Antibody Fv variants against a DUF2188 domain-containing protein

The target, a DUF2188 domain-containing protein from Actinomycetes: MAQGDIETYWEDGSWKNRREGSERAFGVGYGTKDEAIAAGRAAAQTDKVEHVIKNQDGTISEKNSYGHDPRNVPG

The starting Fv, numbered sequentially along each chain: VH: QVQLVQSGAEVKKPGASVKVSCKASGYTKTHSFAEWVRQAPRQGLEWMGEIRTKNGRTRLNQKFKDRVTMTRDTSTSTVYMELSSLRSEDTAVYYCARGRGGDALIYWGQGTLVTVSS VL: DIVMTQTPLSLSVTPGQPASISCRSSQSLSLGYSFYRLYWYLHKPGQPPQLLIYEASNRYSGVPDRFSGSGSGTDFTLKISRVEAEDVGVYYCMQTLEYPYTFGGGTKVEIK

Computed backbone of the complex, before any changes:
């Protein structure tokens, strides 16, 4: 998972999103995986980074790339 | 469903210490963060620090210069904030607050009034 | 420390009229281009603070749709489209980008 990527994961009874390198999840937690994925996807699409989705056990379920290449980042 | 219940009001003299407790009910896990926020009379909200209940790790506002200690008891779902070397300007309502996974503070205790008077 | 500056310090609003509260940070609150570690809380008399807006623009569950948050970078706004009596209290912005977390100085909203 590269710097700036969004991670959707399960911890302490909720689904949540964090940015790679952050200790704290941003925003709120969600009761369902689908709600957290939707929020995480929106963030990753806007920022053009990867979205890593994990299973409850911490293994990677899915990775989606939305255009992470510094040479493709226009002003 | 989730409730944070704090210990009762306290009256202290300058130089003493106070330890405020905050017990979570409706929570079965100890892996989240708890925040402490205070409000002095006619003042705004001030963040004092946080503790991660899973491992006891803290991040404290340096304004308090080691006068604040935060601990937790995972068996009782309780977090504590202790403020030492009390001064009159420490008179405030002290709140504990917790999120639900993120850093937004969703659950708040009822507040604990600490009065420091000579 | 990130300094959070709120204006105005107080508002006296005719019921049913709009209100607007500004929060400015001493540095950008961005985690990327789309999400800001910026939150709005309402502290009503006799109650603990309550969450209104998370990540600058998202209404928390149960918050009436007359509340909206906007902004980017260093400049953020909370708007109440039609102020009601139950909206009386002190509004605070808060950043969680870096430690120590800091609140704005607060904006007191009253009905005139």
């Amino acid at each position: 998972m590269a710097q700036g990527d969004i991670e959707t994961y399960w911890e302490d009874g909720s689904w949540k999103n964090r940015r790679e390198g952050s200790e704290r999840a941003f925003g709120v937690g969600y009761g369902t995986k689908d709600e957290a994925i939707a929020a995480g996807r929106a963030a990753a699409q806007t920022d053009k980074v990867e979205h890593v989705i994990k299973n409850q056990d911490g293994t990677i379920s899915e990775k989606n790339s939305y255009g992470h290449d510094p040479r493709n980042v226009p002003g | 469903q989730v409730q944070l219940v704090q210990s009762g009001a306290e009256v202290k003299k300058p130089g003493a210490s106070v330890k405020v407790s905050c017990k979570a009910s409706g929570y079965t896990k100890t892996h989240s963060f708890a925040e402490w926020v205070r409000q002095a009379p006619r003042q705004g909200l001030e963040w004092m620090g946080e503790i991660r209940t899973k491992n006891g790790r803290t991040r404290l506002n340096q304004k308090f210069k080691d006068r604040v200690t935060m601990t937790r008891d995972t068996s009782t779902s309780t977090v504590y904030m202790e403020l030492s070397s009390l001064r009159s300007e420490d008179t405030a309502v002290y709140y504990c607050a917790r999120g639900r996974g993120g850093d937004a503070l969703i659950y708040w205790g009822q507040g604990t009034l600490v009065t420091v008077s000579s | 420390d990130i300094v959070m500056t709120q204006t105005p310090l107080s508002l006296s609003v005719t019921p049913g009229q709009p209100a607007s509260i500004s929060c400015r940070s001493s540095q950008s609150l961005s985690l990327g281009y789309s999400f800001y570690r910026l939150y709005w809380y309402l502290h009503k008399p006799g109650q603990p603070p309550q969450l209104l807006i998370y990540e600058a623009s998202n209404r928390y569950s149960g918050v009436p749709d007359r509340f909206s948050g906007s902004g980017s970078g260093t400049d953020f706004t909370l708007k109440i489209s039609r102020v009601e009596a139950e909206d009386v209290g002190v509004y605070y912005c808060m950043q969680t980008l870096e430690y120590p977390y800091t609140f704005g100085g607060g904006t007191k909203v009253e009905i005139k």

All structures and outcomes below are computed predictions, and none has been measured in an experiment.

1. Q: Should VH p.Arg100Asp, p.Gly102Thr and p.Asp103Ala go into the affinity-maturation round? A: No; together they are predicted to undermine binding. In the starting design, these CDR-H3 residues hydrogen-bond along a target loop: VH Arg100 to target Gly29, VH Gly102 to target Arg24, and VH Asp103 to target Ala25 and Gly27. The mutant cannot be placed reliably on the target. Since the old bonds largely involve backbone atoms, a change in loop shape may be responsible.

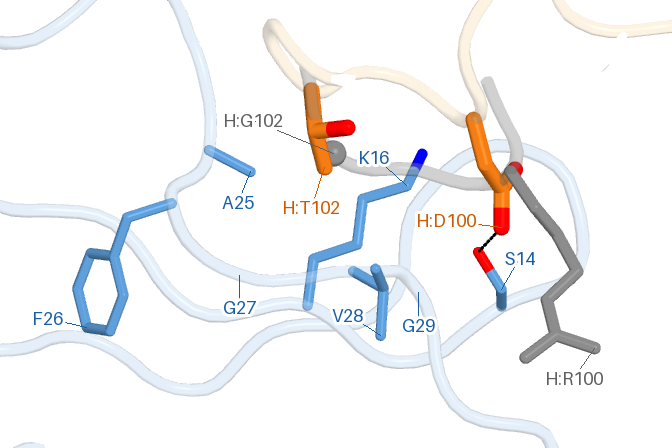
VH p.Gly102Thr and p.Arg100Asp near target Ser14, Lys16 and Ala25 to Gly29, with old side chains gray, new ones orange and target residues blue. Throughout, dashed lines are the polar contacts of just the one model drawn; the discussion ignores those that don't recur across predictions.

2. Q: So if I introduce VH p.His31Ala, p.Phe33Gln and p.Arg100Leu, does predicted binding go down? A: Yes, it drops. In CDR-H1, VH His31 originally grazes target Asp12 and VH Phe33 rests against target Glu23 and Arg24, while in CDR-H3 VH Arg100 bonds to target Gly29. Losing aromatic packing or a polar contact could each matter, but the mutant's modelled complex is too uncertain to tell.

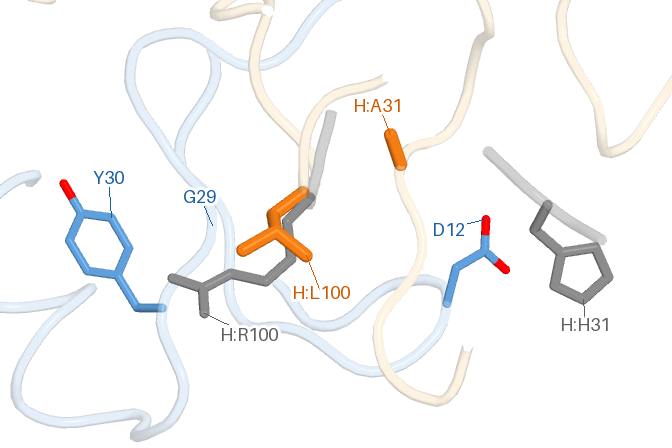
VH p.Arg100Leu and p.His31Ala with target Asp12, Gly29 and Tyr30.

3. Q: Would the mutant with VH p.Ala104Ser, VL p.Arg37Met and VL p.Tyr39Phe bind less well than the best design so far? A: Yes, less well, as modelled. VH Ser104 keeps the backbone pairing with target Gly27 and adds a side-chain bond to it. In CDR-L1, however, VL Phe39 lacks the hydroxyl that bonded to that same glycine, and VL Met37 only brushes target Phe26, where arginine lay closely. The losses may outweigh the gain, though no substitution can be blamed individually.

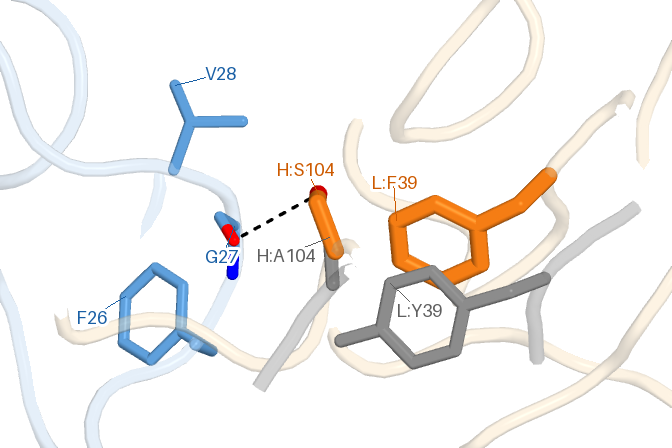
VH p.Ala104Ser and VL p.Tyr39Phe beside target Phe26, Gly27 and Val28.

4. Q: Would the VL p.Leu31Asp mutant bind better or worse than the best design so far? A: Neither; it is predicted to bind about the same. The CDR-L1 leucine has no lasting target contact, whereas aspartate forms a salt bridge with target Arg19. Meanwhile VL Ser34 loses its packing against target Thr46. That loss, or the cost of stripping water from the charges, may cancel the benefit.

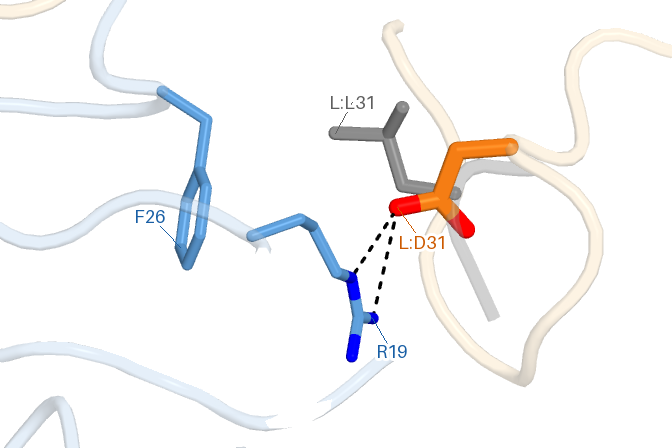
VL p.Leu31Asp with target Arg19 and Phe26.

5. Q: What happens to affinity when VH p.Asp103Ser is introduced? A: Predicted affinity holds steady, and the starting design stays in place. Serine gives up the bonds to target Ala25 and Gly27 and only skims target Arg24 and Ala25; neighbouring CDR-H3 backbone bonds also go. In possible compensation, VH Ile106 meets target Val28, VL Tyr54 meets target Gly27, and VL Arg37 bonds to the backbone of target Ala25.

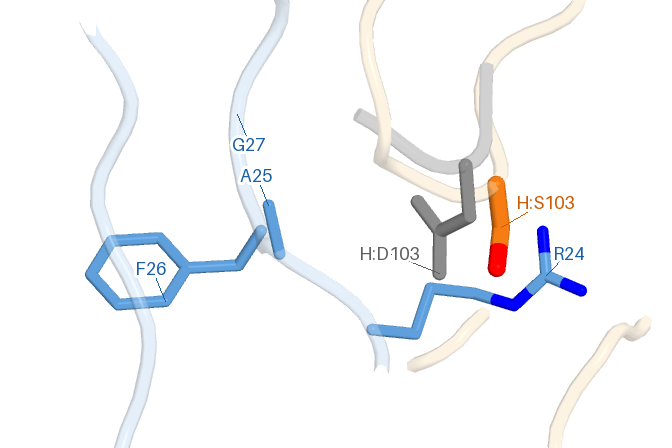
VH p.Asp103Ser alongside target Arg24 to Gly27.

6. Q: Should VH p.Arg52His go into the affinity-maturation round? A: Yes; it is predicted to boost binding and is carried forward. This CDR-H2 position trades a salt bridge with target Glu11 for a hydrogen bond to target Asp12. That aspartate also gains a backbone bond with VH His31 and a salt bridge with VH Lys54, while VH Arg59 pairs with target Glu23. The shorter side chain may let the loops settle around target Asp12, outweighing lost packing at target Glu23 and a lost backbone bond at target Gly29.

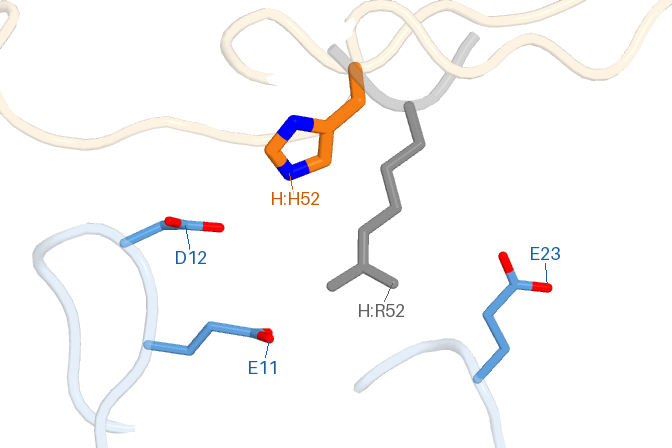
VH p.Arg52His with target Glu11, Asp12 and Glu23.

7. Q: If I now introduce VH p.His31Asn, VL p.Leu31Tyr and VL p.Phe35Tyr, does binding go down? A: Yes, it is expected to drop. VH Asn31 retains only a glancing contact with target Asp12, losing histidine's packing and backbone bond, and VH His52 lets go of that aspartate too. VL Tyr31 gains contact with target Arg19, but the ring at VL position 35 moves from target Arg19 and Phe26 to target Ala43. A looser hold on target Asp12 is one plausible cause.

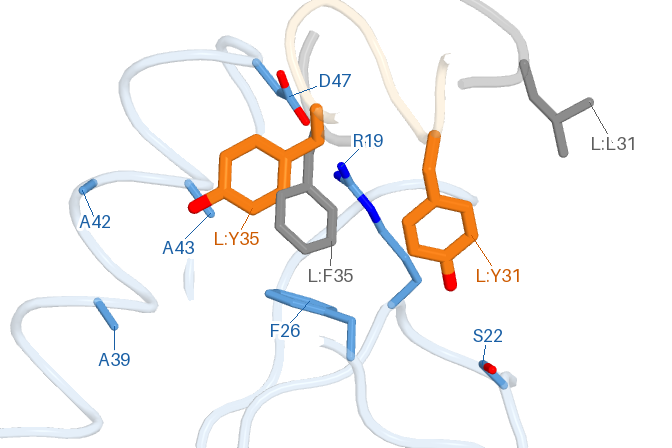
VL p.Phe35Tyr and p.Leu31Tyr among target Arg19, Phe26, Ala43 and Asp47.

8. Q: Would the mutant with VH p.Ala104Gln, VL p.Leu31Tyr and VL p.Arg37Ile bind less well than the best design so far? A: Yes, far less well, by prediction. Beforehand, VH Ala104 pairs with the backbone of target Gly27 and sits against target Val28, VL Arg37 engages target Arg24 and Phe26, and VL Leu31 has no stable partner. No trustworthy arrangement emerges for the mutant. Glutamine may be too bulky so near the target backbone, but that is conjecture.

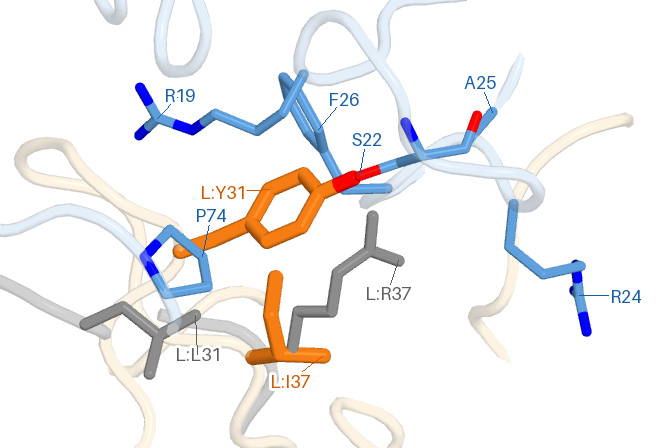
VL p.Leu31Tyr and p.Arg37Ile, laid onto the earlier design's pose, with target Arg19, Arg24 and Phe26.

9. Q: Would the mutant with VH p.Arg100Trp, VH p.Asp103Glu and VL p.Tyr101Phe bind better or worse than the best design so far? A: Far worse, as computed. VH Arg100 had bonded to target Ser14 and Gly29, VH Asp103 to target Ala25 and Gly27, and VL Tyr101 in CDR-L3 to target Arg24. The new contacts cannot be modelled with confidence. Larger side chains might disturb the close fit of CDR-H3.

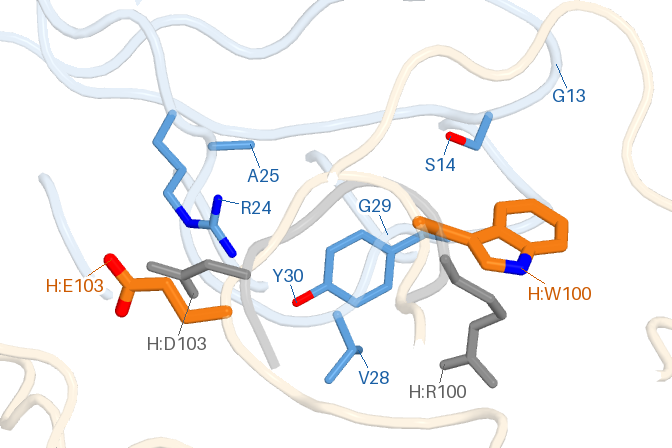
VH p.Arg100Trp and p.Asp103Glu with target Ser14, Arg24, Ala25 and Gly29.

10. Q: What happens to affinity with VL p.Leu31Phe, p.Arg37Leu and p.Tyr101Phe? A: Predicted affinity falls. VL Phe31 gains packing against target Arg19, Ser22 and Phe26. VL Leu37, though, loses the bond to the backbone of target Arg24 and scarcely reaches target Phe26, and VL Phe101 touches target Arg24 without hydrogen-bonding. VH Asp103 also loses its backbone pairing with target Ala25. The added nonpolar contact apparently fails to repay the combined losses.

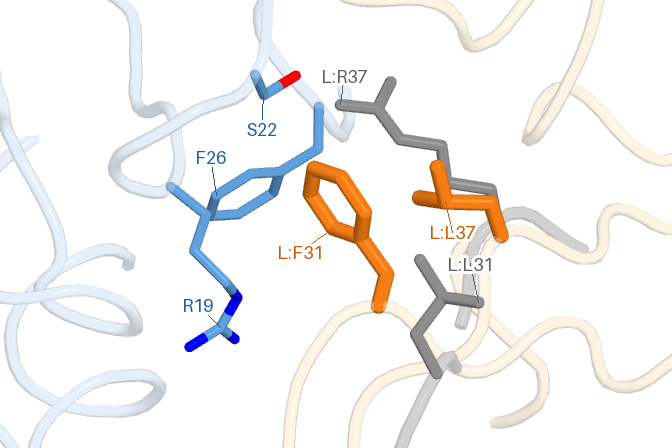
VL p.Leu31Phe and p.Arg37Leu, with the old binder laid onto the new pose, near target Arg19, Ser22 and Phe26.

11. Q: Should VL p.Arg37Ser go into the affinity-maturation round? A: Yes; it boosts modelled binding and is kept alongside VH His52. Arginine had bonded to the backbone of target Arg24 and leaned on target Phe26, while serine makes no persistent contact, so the contacts do not explain the gain. Removing a bulky positive group near target Arg24 may help in this particular design, although the mutants with methionine, isoleucine or leucine here, each carrying other substitutions, fare worse.

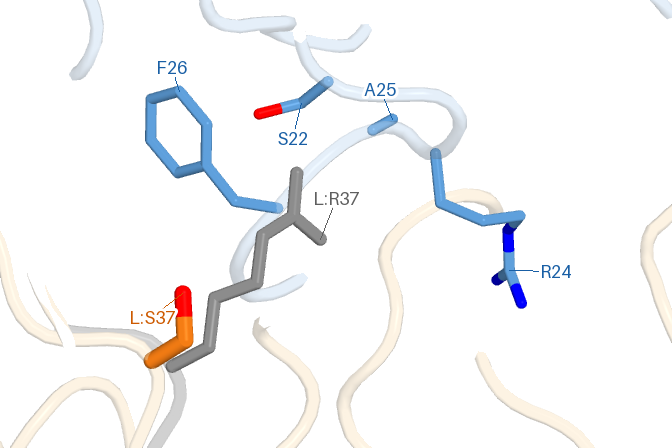
VL p.Arg37Ser with target Ser22, Arg24, Ala25 and Phe26.

12. Q: So if I introduce VH p.Glu35His, VL p.Leu31Asp and VL p.Phe35Ile, does predicted binding go down? A: No, it goes up greatly, and all three are carried forward. VH His35 in CDR-H1 surrenders glutamate's salt bridge with target Arg24, but VH Asp103 takes up that role. VL Asp31 turns a faint contact with target Arg19 into a salt bridge. VL Ile35 nestles against target Phe26, where phenylalanine no longer held a contact, and VL Tyr33 gains packing against target Gln3 and Arg19. Since VL p.Leu31Asp alone is neutral in the starting design, the gain probably depends on the other substitutions or the changed background.

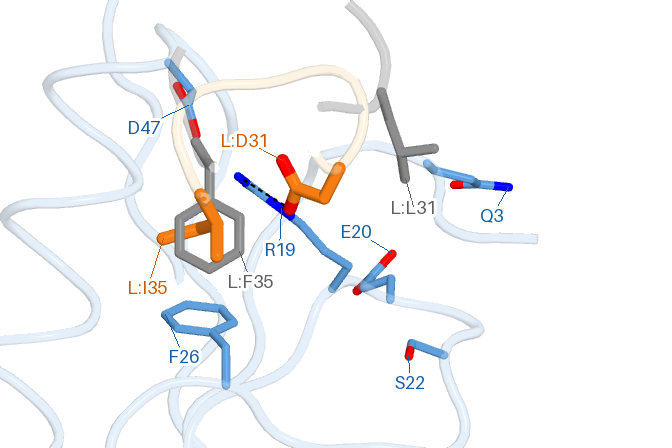
VL p.Phe35Ile and p.Leu31Asp among target Gln3, Arg19, Phe26 and Asp47.

13. Q: Would the VL p.Tyr101Phe mutant bind less well than the best design so far? A: No, it is expected to bind about as well, and tyrosine is retained. Removing the hydroxyl reduces a hydrogen bond with target Arg24 to a light touch. That bond seems dispensable here, perhaps because VH Glu50, VH Asp103 and VL Tyr99 also hold the arginine.

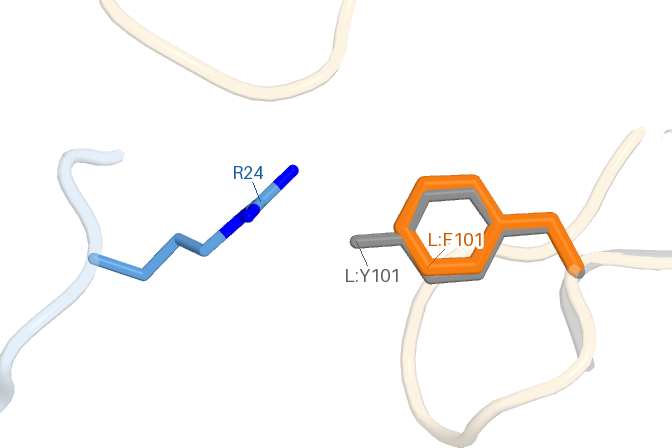
VL p.Tyr101Phe beside target Arg24.

14. Q: Would the VL p.Ile35Arg mutant bind better or worse than the best design so far? A: Worse, according to the prediction. Like isoleucine, arginine lies against target Phe26, but it also brings a positive charge close to target Arg19. VL Glu55 loses its packing with target Phe26, as does VH Thr30 with target Gly13. Charge repulsion is a likely reason that this site favors the uncharged side chain.

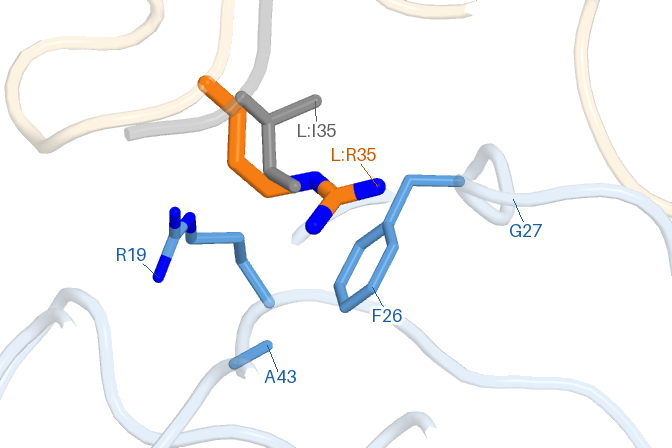
VL p.Ile35Arg with target Arg19, Phe26, Gly27 and Ala43.

15. Q: What happens to affinity when VL p.Tyr33Thr, p.Tyr54Gln and p.Tyr99Ile are introduced? A: Computed affinity falls steeply. VL Tyr33 in CDR-L1 spans target Gln3, Gly4, Arg19 and Asp47, whereas threonine reaches only the arginine. In the framework, VL Gln54 keeps contact with target Val28 and bonds to its backbone but leaves target Gly27. In CDR-L3, VL Ile99 cannot replace tyrosine's hydrogen bond to target Arg24. Lost ring surface and hydrogen bonding probably contribute, in unknown shares.

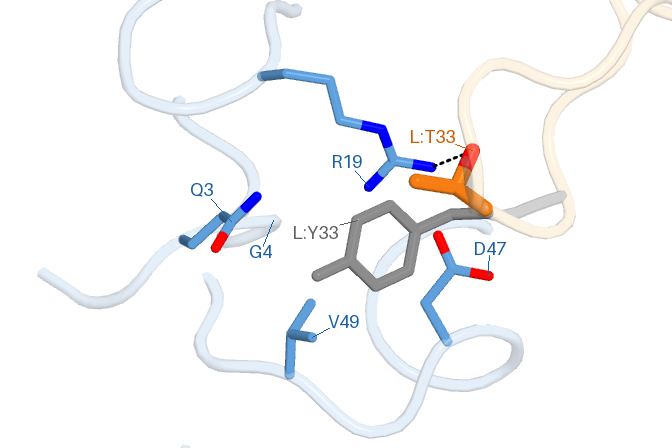
VL p.Tyr33Thr with target Gln3, Gly4, Arg19, Asp47 and Val49.

16. Q: Should VH p.Thr30Glu, p.Glu50Asp and p.Ile106Tyr go into the affinity-maturation round? A: No; the set undermines predicted binding. VH Glu30 in CDR-H1 exchanges packing at target Gly13 for a hydrogen bond to target Ser14. VH Asp50 in CDR-H2 keeps its charge but loses the salt bridge to target Arg24, presumably because it is too short. VH Tyr106 in CDR-H3 loses isoleucine's contact with target Val28. VH Phe33 and VL Tyr101 also release target Arg24, suggesting that its whole site loosens.

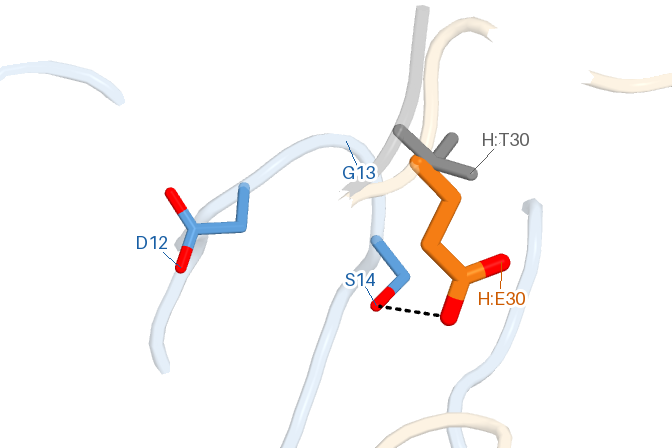
VH p.Thr30Glu near target Asp12, Gly13 and Ser14.

17. Q: If I introduce VL p.Ser37Arg, does binding go down? A: No, predicted binding holds steady, and serine stays. Where serine has no regular partner, arginine bonds to the backbone of target Arg24 and Ala25 and rests on target Phe26, but its charge sits close to that of target Arg24. These effects may cancel. Comparison with mutant 11 suggests that serine's advantage depends on the surrounding residues.

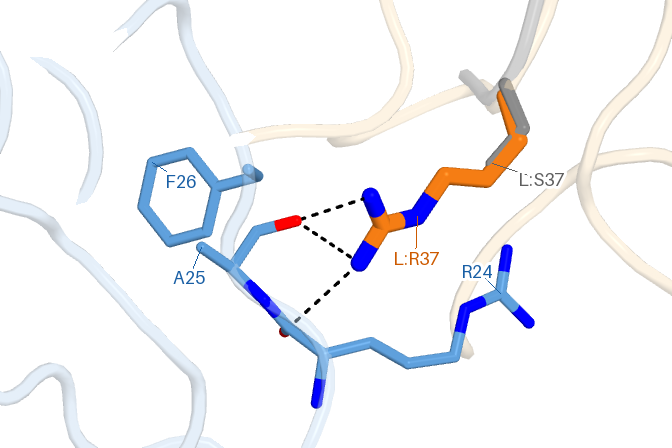
VL p.Ser37Arg with target Arg24, Ala25 and Phe26.

The best design overall is mutant 12, predicted to bind far better than the start. It carries VH p.Glu35His and p.Arg52His with VL p.Leu31Asp, p.Phe35Ile and p.Arg37Ser.

Its sequence: VH: QVQLVQSGAEVKKPGASVKVSCKASGYTKTHSFAHWVRQAPRQGLEWMGEIHTKNGRTRLNQKFKDRVTMTRDTSTSTVYMELSSLRSEDTAVYYCARGRGGDALIYWGQGTLVTVSS VL: DIVMTQTPLSLSVTPGQPASISCRSSQSLSDGYSIYSLYWYLHKPGQPPQLLIYEASNRYSGVPDRFSGSGSGTDFTLKISRVEAEDVGVYYCMQTLEYPYTFGGGTKVEIK

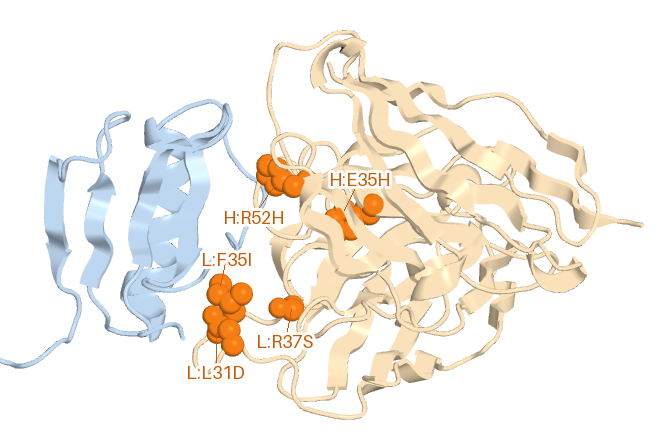
The whole final complex, with the target pale blue, the binder pale orange and side chains that differ from the start as orange spheres.

The predictions favor a binder that meets the target's arginines with acids and aromatic rings. Target Arg24 is held by VH Glu50, Asp103 and Phe33 together with VL Tyr99 and Tyr101, although the last can spare its hydroxyl. Target Arg19 pairs with VL Asp31 and lies against the broad ring of VL Tyr33, while the neighbouring VL Ser34 hydrogen-bonds to target Asp47. Around target Asp12, the favored arrangement uses VH His31 and Lys54, with histidine in preference to arginine at VH position 52.

Along target Phe26 to Gly29, the predictions favor nonpolar surface from VL Ile35, VL Tyr54 and VH Ile106, plus polar side chains, VH Arg100 and VL Glu55, that bond to the target backbone. A small serine suffices at VL position 37. They disfavor a positive charge at VL position 35. On the less direct evidence of combined substitutions, they also disfavor shortening VH Glu50, replacing several VL tyrosines at once, or putting bulkier side chains into CDR-H3.